Designing a minibinder against MazF

The target is the mRNA interferase MazF from Fastidiosibacteraceae, and the starting design is a 67-residue minibinder. All structures and effects on binding described here come from computation, with nothing measured.

Target sequence: MIKYLKNSGVYLANLNPNKGSEIGKKRPVIVLTHQSFLDNDISPIFICPLSTQSYDKNQILHVKITERDYLQQDSFALPEQCRSISMTRLEPTLITSITDKERQEIFSKLDLLIGFKENITNF

Starting design: SMSNLTPEEKRELMAALLRRLAEIQREMERLEREGAPEEEQERVAAAQSLAMAYFWLAFFYYEELLQ

The binder rests mainly on its second helix. Its A53, W56, L57 and F60 cover a largely hydrophobic target surface that includes F46, F107, L110 and I114. Toward one end, binder S49 hydrogen bonds to the backbone of target S84; toward the other, binder Y61 hydrogen bonds to target D111. The first helix touches the target's I120 and F123. Each round changes binder residues in the incumbent, the best design so far, and is compared with it.

Round 1. In S49D/Y54K/W56H, the old serine touches target R83 and S84, the tyrosine bonds to target I114 and N119 and contacts F116 and I120, and the tryptophan spans target T33, H34, F37, F46 and F107. Computed binding goes up, and all three changes carry forward. D49 adds a hydrogen bond to S84 and puts a negative charge beside R83, which may help. K54 retains only F116, and H56 retains T33, F46 and F107. Shedding contacts can evidently accompany a gain, though no change is tested alone.

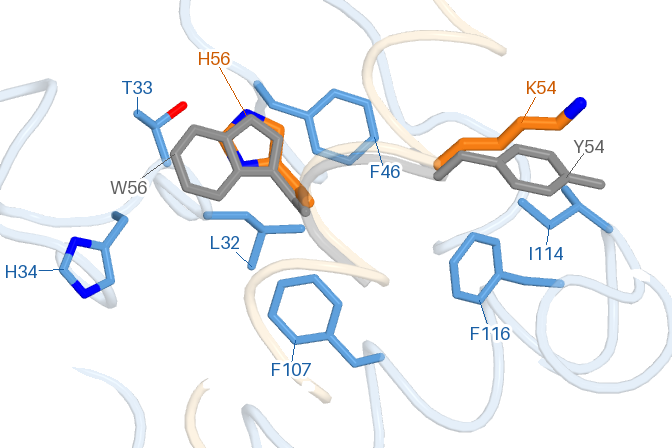
W56H and Y54K near target T33, F46, F107 and F116, with old side chains gray, new ones orange and target residues blue. Only one of the repeated predictions is pictured each time, with dashes for its possible hydrogen bonds; the text counts only contacts that most of the models share.

Round 2. E38F/E42I/Y61E replaces a glutamate with no steady contact, another that forms a salt bridge with target K19, and the tyrosine lying against target D111, F116 and K117. Computed binding goes down. Neither F38 nor I42 finds a partner, and E61 only grazes K117. Losing the salt bridge and the tyrosine's contacts, while bringing an acid near D111, could explain the decline.

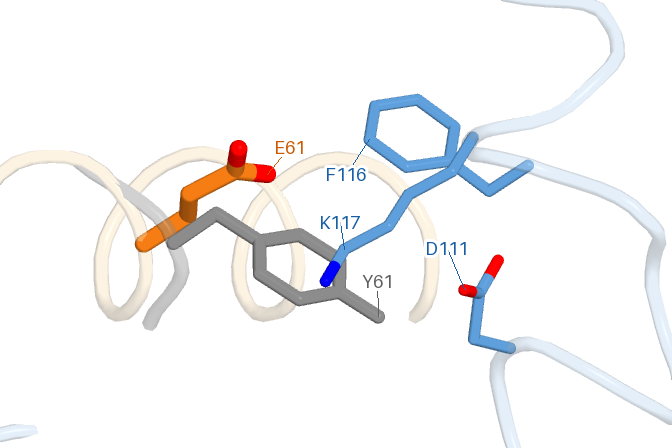
Y61E beside target D111, F116 and K117.

Round 3. R20E/H56E alters an arginine with no lasting target contact and the histidine against target T33, F46 and F107. The result is a steep fall in computed binding, and the binder can no longer be placed reliably. Burying a carboxylate beside two phenylalanines is probably costly, although reversing the charge at position 20 may also disturb the binder.

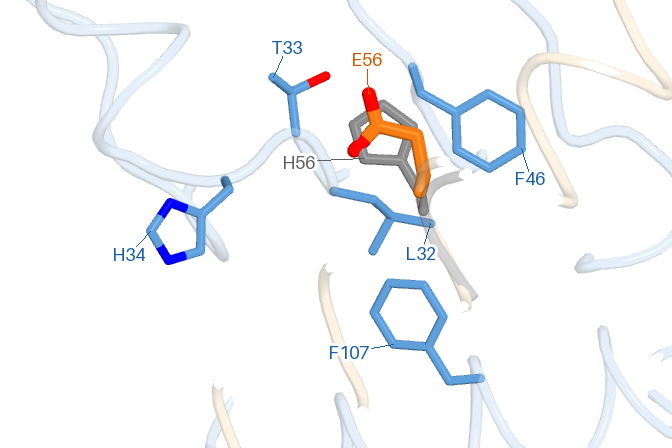
H56E, laid onto the earlier design's pose, with target T33, F46 and F107.

Round 4. A58F/F60V enlarges an alanine touching target F116 and shrinks a phenylalanine touching target R103, Q104 and F107. Computed binding holds about level, and the incumbent stays. F58 still meets F116, while V60 keeps only F107. Both changes may be tolerated, or a gain from one may offset a loss from the other.

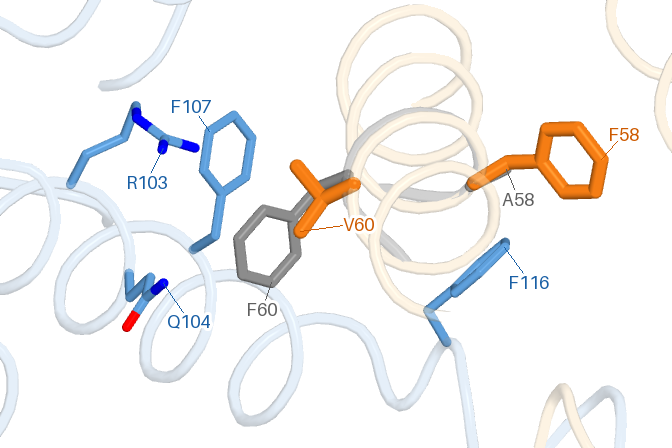
F60V and A58F with target R103, Q104, F107 and F116.

Round 5. L18M/F59M puts methionine in place of a leucine with no steady contact and a phenylalanine against target H34 and F37. Computed binding rises, making this the incumbent. M59 keeps both partners, M18 has none here, and binder L66 now reaches H34. A flexible side chain may fit this edge better than a ring, but the contacts do not settle which change matters.

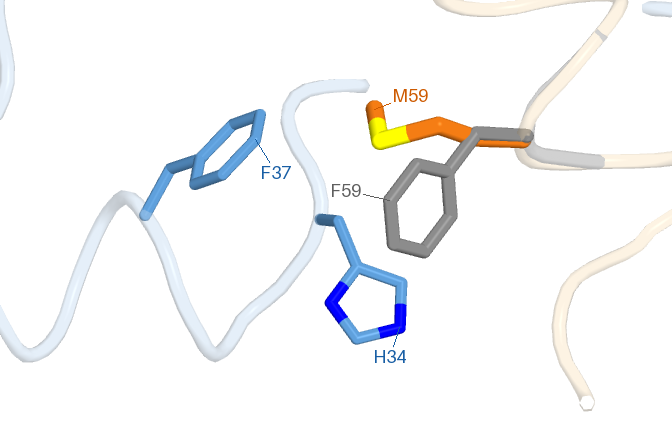
F59M against target H34 and F37.

Round 6. The changes L50M/M59Y/Y61M act on the residues touching, respectively, target I114, target H34 and F37, and target D111, F116 and K117. Down goes computed binding, by a wide margin. M50 keeps I114, but Y59 loses F37, and M61 has no hydroxyl to bond with D111. Binder E63 also loses a salt bridge to target R103. These losses plausibly add up.

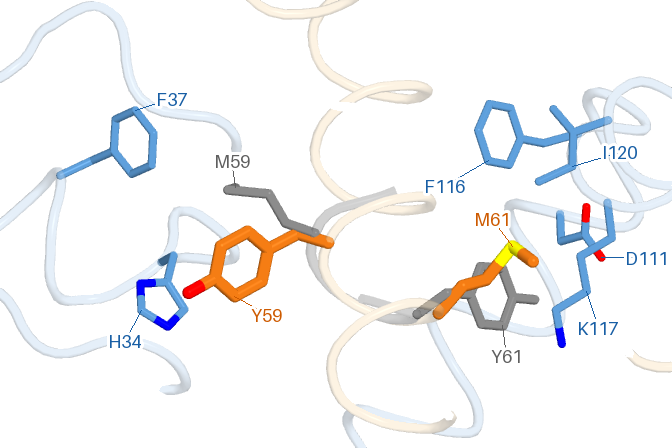
Y61M and M59Y with target H34, F37, D111, F116 and K117.

Round 7. A53L/A58L/F60L involves an alanine against target F46 and L110, another grazing target F116, and the phenylalanine on target R103, Q104 and F107. Computed binding drops sharply, leaving no dependable pose. Since round 4 accommodates other changes at 58 and 60, suspicion falls on position 53, where a branched leucine may crowd the interface.

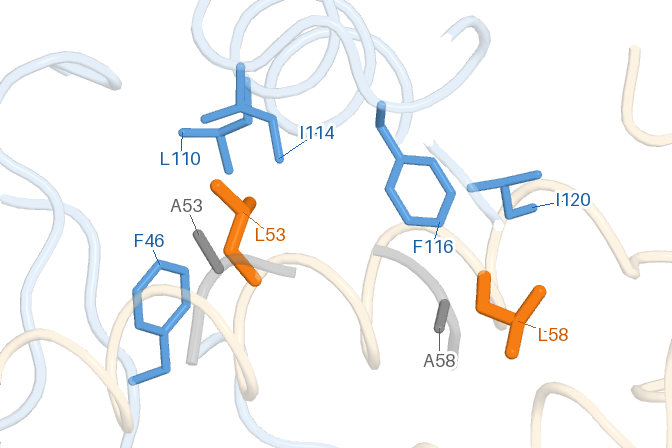
A53L and A58L near target F46, L110, I114 and F116.

Round 8. In K54L/L57M, the lysine starts against target F116, and the leucine sits among target F107, L110, D111, I114 and F116. There is a large decrease in computed binding. Yet L54 adds I114 and N119, and M57 keeps every partner. Elsewhere, binder H56 loses a hydrogen bond to target T33, the E63 salt bridge disappears, and binder D49 approaches the like-charged target E22. The helix may be sitting differently, at a cost the extra packing does not repay.

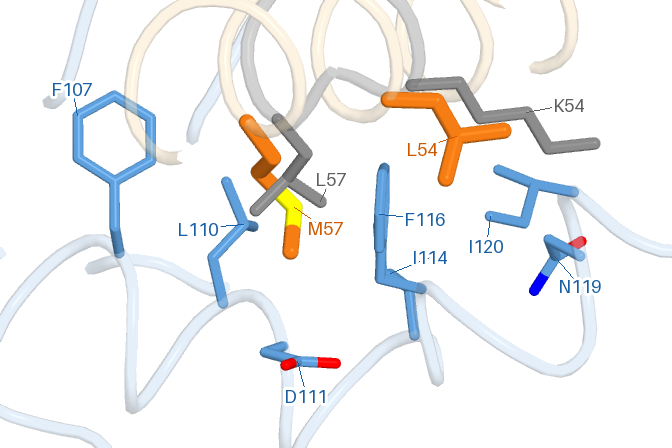
L57M and K54L with target F107, L110, I114, F116 and N119.

Round 9. Q48W/A53M/F60E replaces a glutamine on target S84, the alanine on target F46 and L110, and the phenylalanine on target R103, Q104 and F107. Computed binding declines. W48 touches P44 and bonds to S84, M53 adds I114, and E60 forms a salt bridge with R103 while still touching F107. However, binder E63 loses its own bridge to R103, and binder M52 and H56 lose their links to target I45 and T33. The added bulk may hold the helix slightly away.

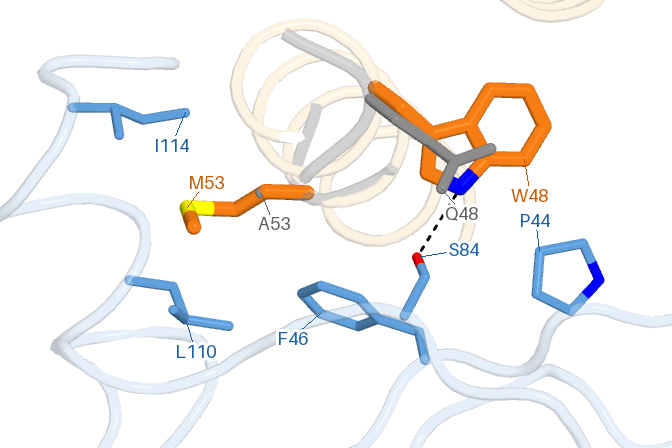
A53M and Q48W near target P44, F46, S84, L110 and I114.

Round 10. L13D/Y61R introduces charges where leucine touches target I120 and F123 and tyrosine lies against target D111, F116 and K117. This sends computed binding far down. R61 forms a salt bridge with D111 but gives up the ring's packing, and D13 has no steady contact. Binder K54 trades F116 for I114 and a bridge to target E118. The new charge pairs apparently cannot replace the lost hydrophobic cover.

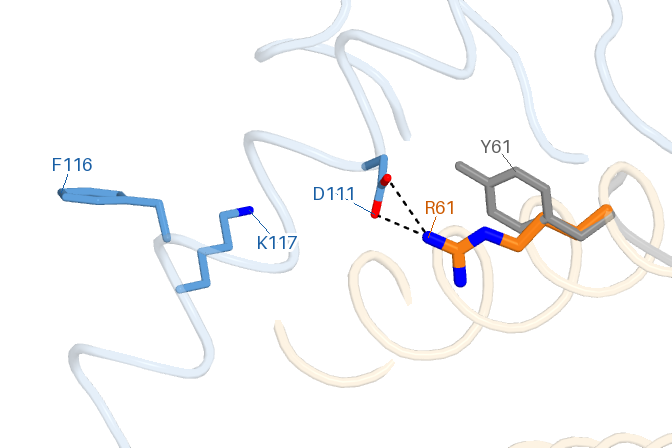
Y61R beside target D111, F116 and K117.

Round 11. L57M/M59R alters the central leucine, on target F107, L110, D111, I114 and F116, and the methionine on target H34 and F37. Computed binding falls a long way. M57 again keeps its partners, but R59 leaves F37, and binder A53 and Y61 lose packing on target L110 and D111. Both rounds with L57M fare poorly, suggesting that leucine's shape matters, though neither isolates it.

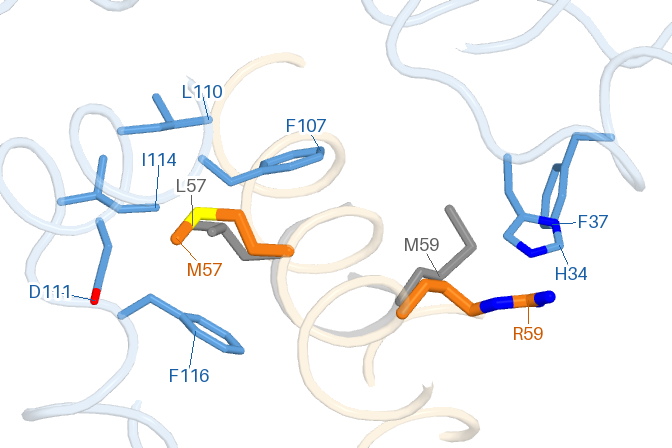
L57M and M59R with target H34, F37, F107, L110 and I114.

Round 12. L50A/K54W trims the leucine on target I114 and enlarges the lysine on target F116. A heavy loss of computed binding follows, and the pose becomes uncertain. Alanine may leave I114 uncovered, or tryptophan may fit badly beside F116; without a reliable structure, both are guesses.

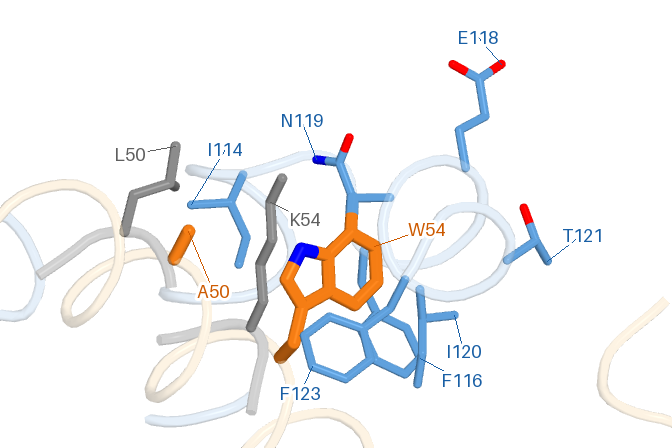
K54W and L50A near target I114, F116, N119 and I120.

Round 13. E42V/Q48T changes a glutamate that by now has no steady contact and the glutamine against target S84. Computed binding moves down. V42 contacts nothing on the target, and the shorter T48 scarcely reaches S84. Both new residues branch close to the backbone, which generally suits helices poorly and may contribute.

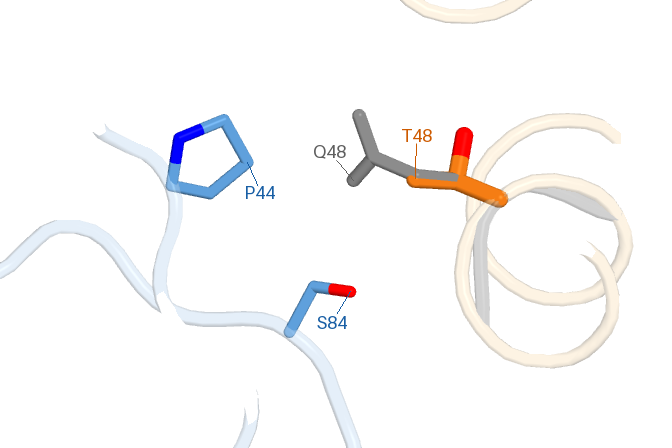
Q48T near target P44 and S84.

Round 14. In Q48E/F60P, the outgoing glutamine touches target S84 and the phenylalanine touches target R103, Q104 and F107. Computed binding comes out much lower. E48 stays on S84, but P60 makes no steady contact, and neighbouring Y61 loses target D111. Proline lacks the backbone hydrogen a helix needs, so it probably distorts this stretch as well as removing the ring.

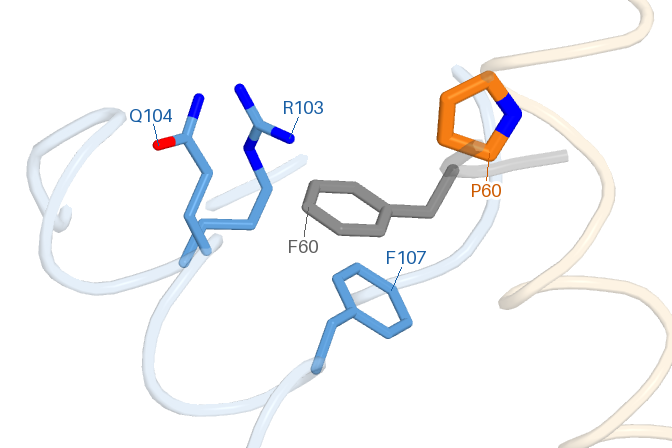
F60P with target R103, Q104 and F107.

Round 15. K10Y/E64Q changes one residue on each helix, neither in steady contact with the target. Computed binding goes up strongly, and this becomes the incumbent. Y10 packs against target I120, while Q64 has no partner. Binder N4 gains a hydrogen bond to target K117, L13 reaches target F116, and E63 bonds to target H34. The tyrosine may anchor the first helix, though removing the charge at 64 could contribute too.

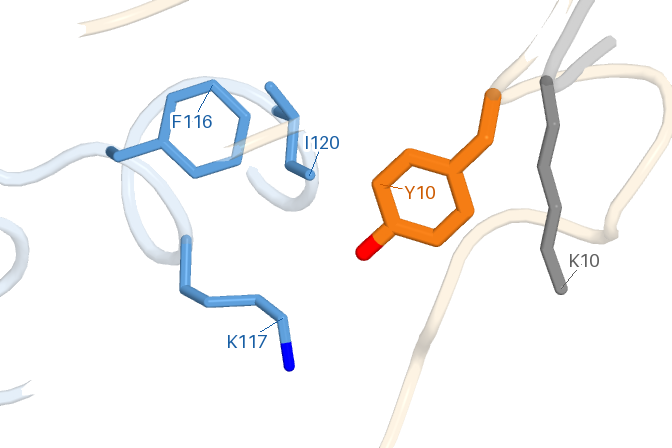
K10Y near target F116, K117 and I120.

Round 16. L5I/L57G replaces a loop leucine on target I120 and the central leucine on target F107, L110, D111, I114 and F116. Computed binding plunges. I5 keeps I120, but G57 only brushes F107 and F116, and binder N4 and Y10 lose their contacts. Glycine likely leaves a cavity and loosens the helix.

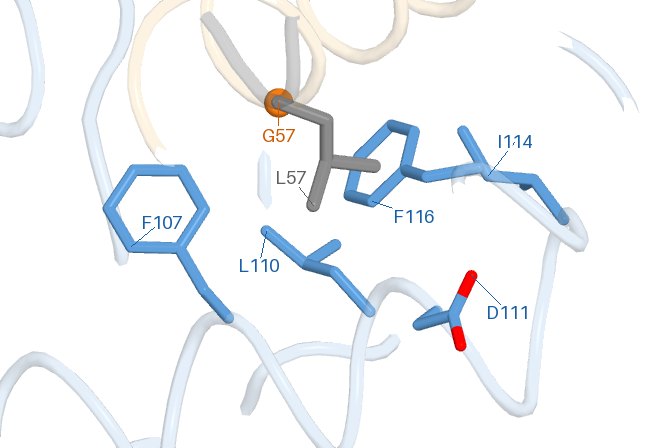
L57G among target F107, L110, D111, I114 and F116.

Round 17. L57R/M59I/F60Y alters that same central leucine, the methionine on target H34 and F37, and the phenylalanine on target Q104 and F107. The effect is a large drop in computed binding. R57 forms a salt bridge with D111 but loses I114, I59 keeps its partners, and Y60 shifts to bond with target N7 and the L32 backbone. Binder N4, Y10 and L13 lose contacts. Placing a charge in the hydrophobic centre probably costs more than the new bonds return.

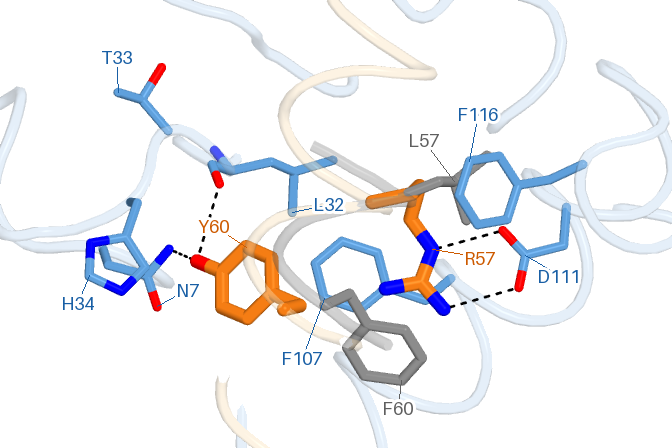
L57R and F60Y with target N7, L32, H34, F107, D111 and F116.

The best design is that of round 15, carrying K10Y/L18M/S49D/Y54K/W56H/F59M/E64Q. Its computed binding is far above that of the start, and its interface is predicted with confidence.

Final design: SMSNLTPEEYRELMAALMRRLAEIQREMERLEREGAPEEEQERVAAAQDLAMAKFHLAMFYYEQLLQ

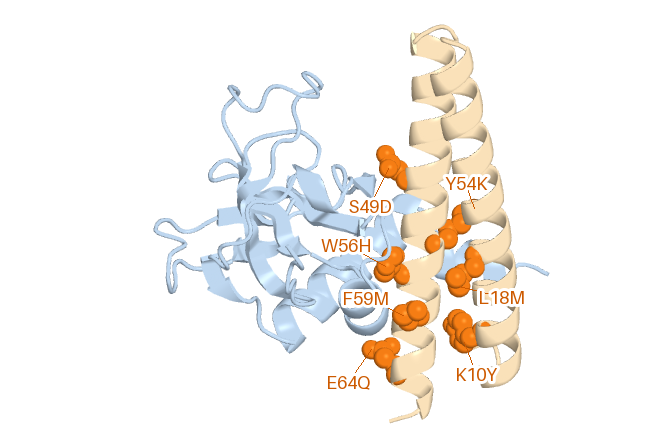
The final complex, with the target pale blue, the binder pale orange and side chains that differ from the start as orange spheres.

The predictions favor a helix fitted closely to the target's F46, F107, L110, I114 and F116. On the binder, that means leucine at 57 and 50, a small residue at 53, and an uncharged ring such as histidine at 56. Tyrosine at 61 combines packing with a hydrogen bond to target D111. Position 60 appears to suit a hydrophobic residue on target F107, with some latitude in size. Around this centre, the favored designs have aspartate at 49 by target R83 and S84, glutamine at 48, lysine at 54, methionine at 59 on target H34 and F37, and Y10 and L13 covering target I120 and F116.

Because changes come in groups, these preferences are inferences. The predictions argue against charges at 13, 56, 57 or 61, bulk at 53, glycine or proline within the binding helix, and trading well-fitted hydrophobic packing for a salt bridge.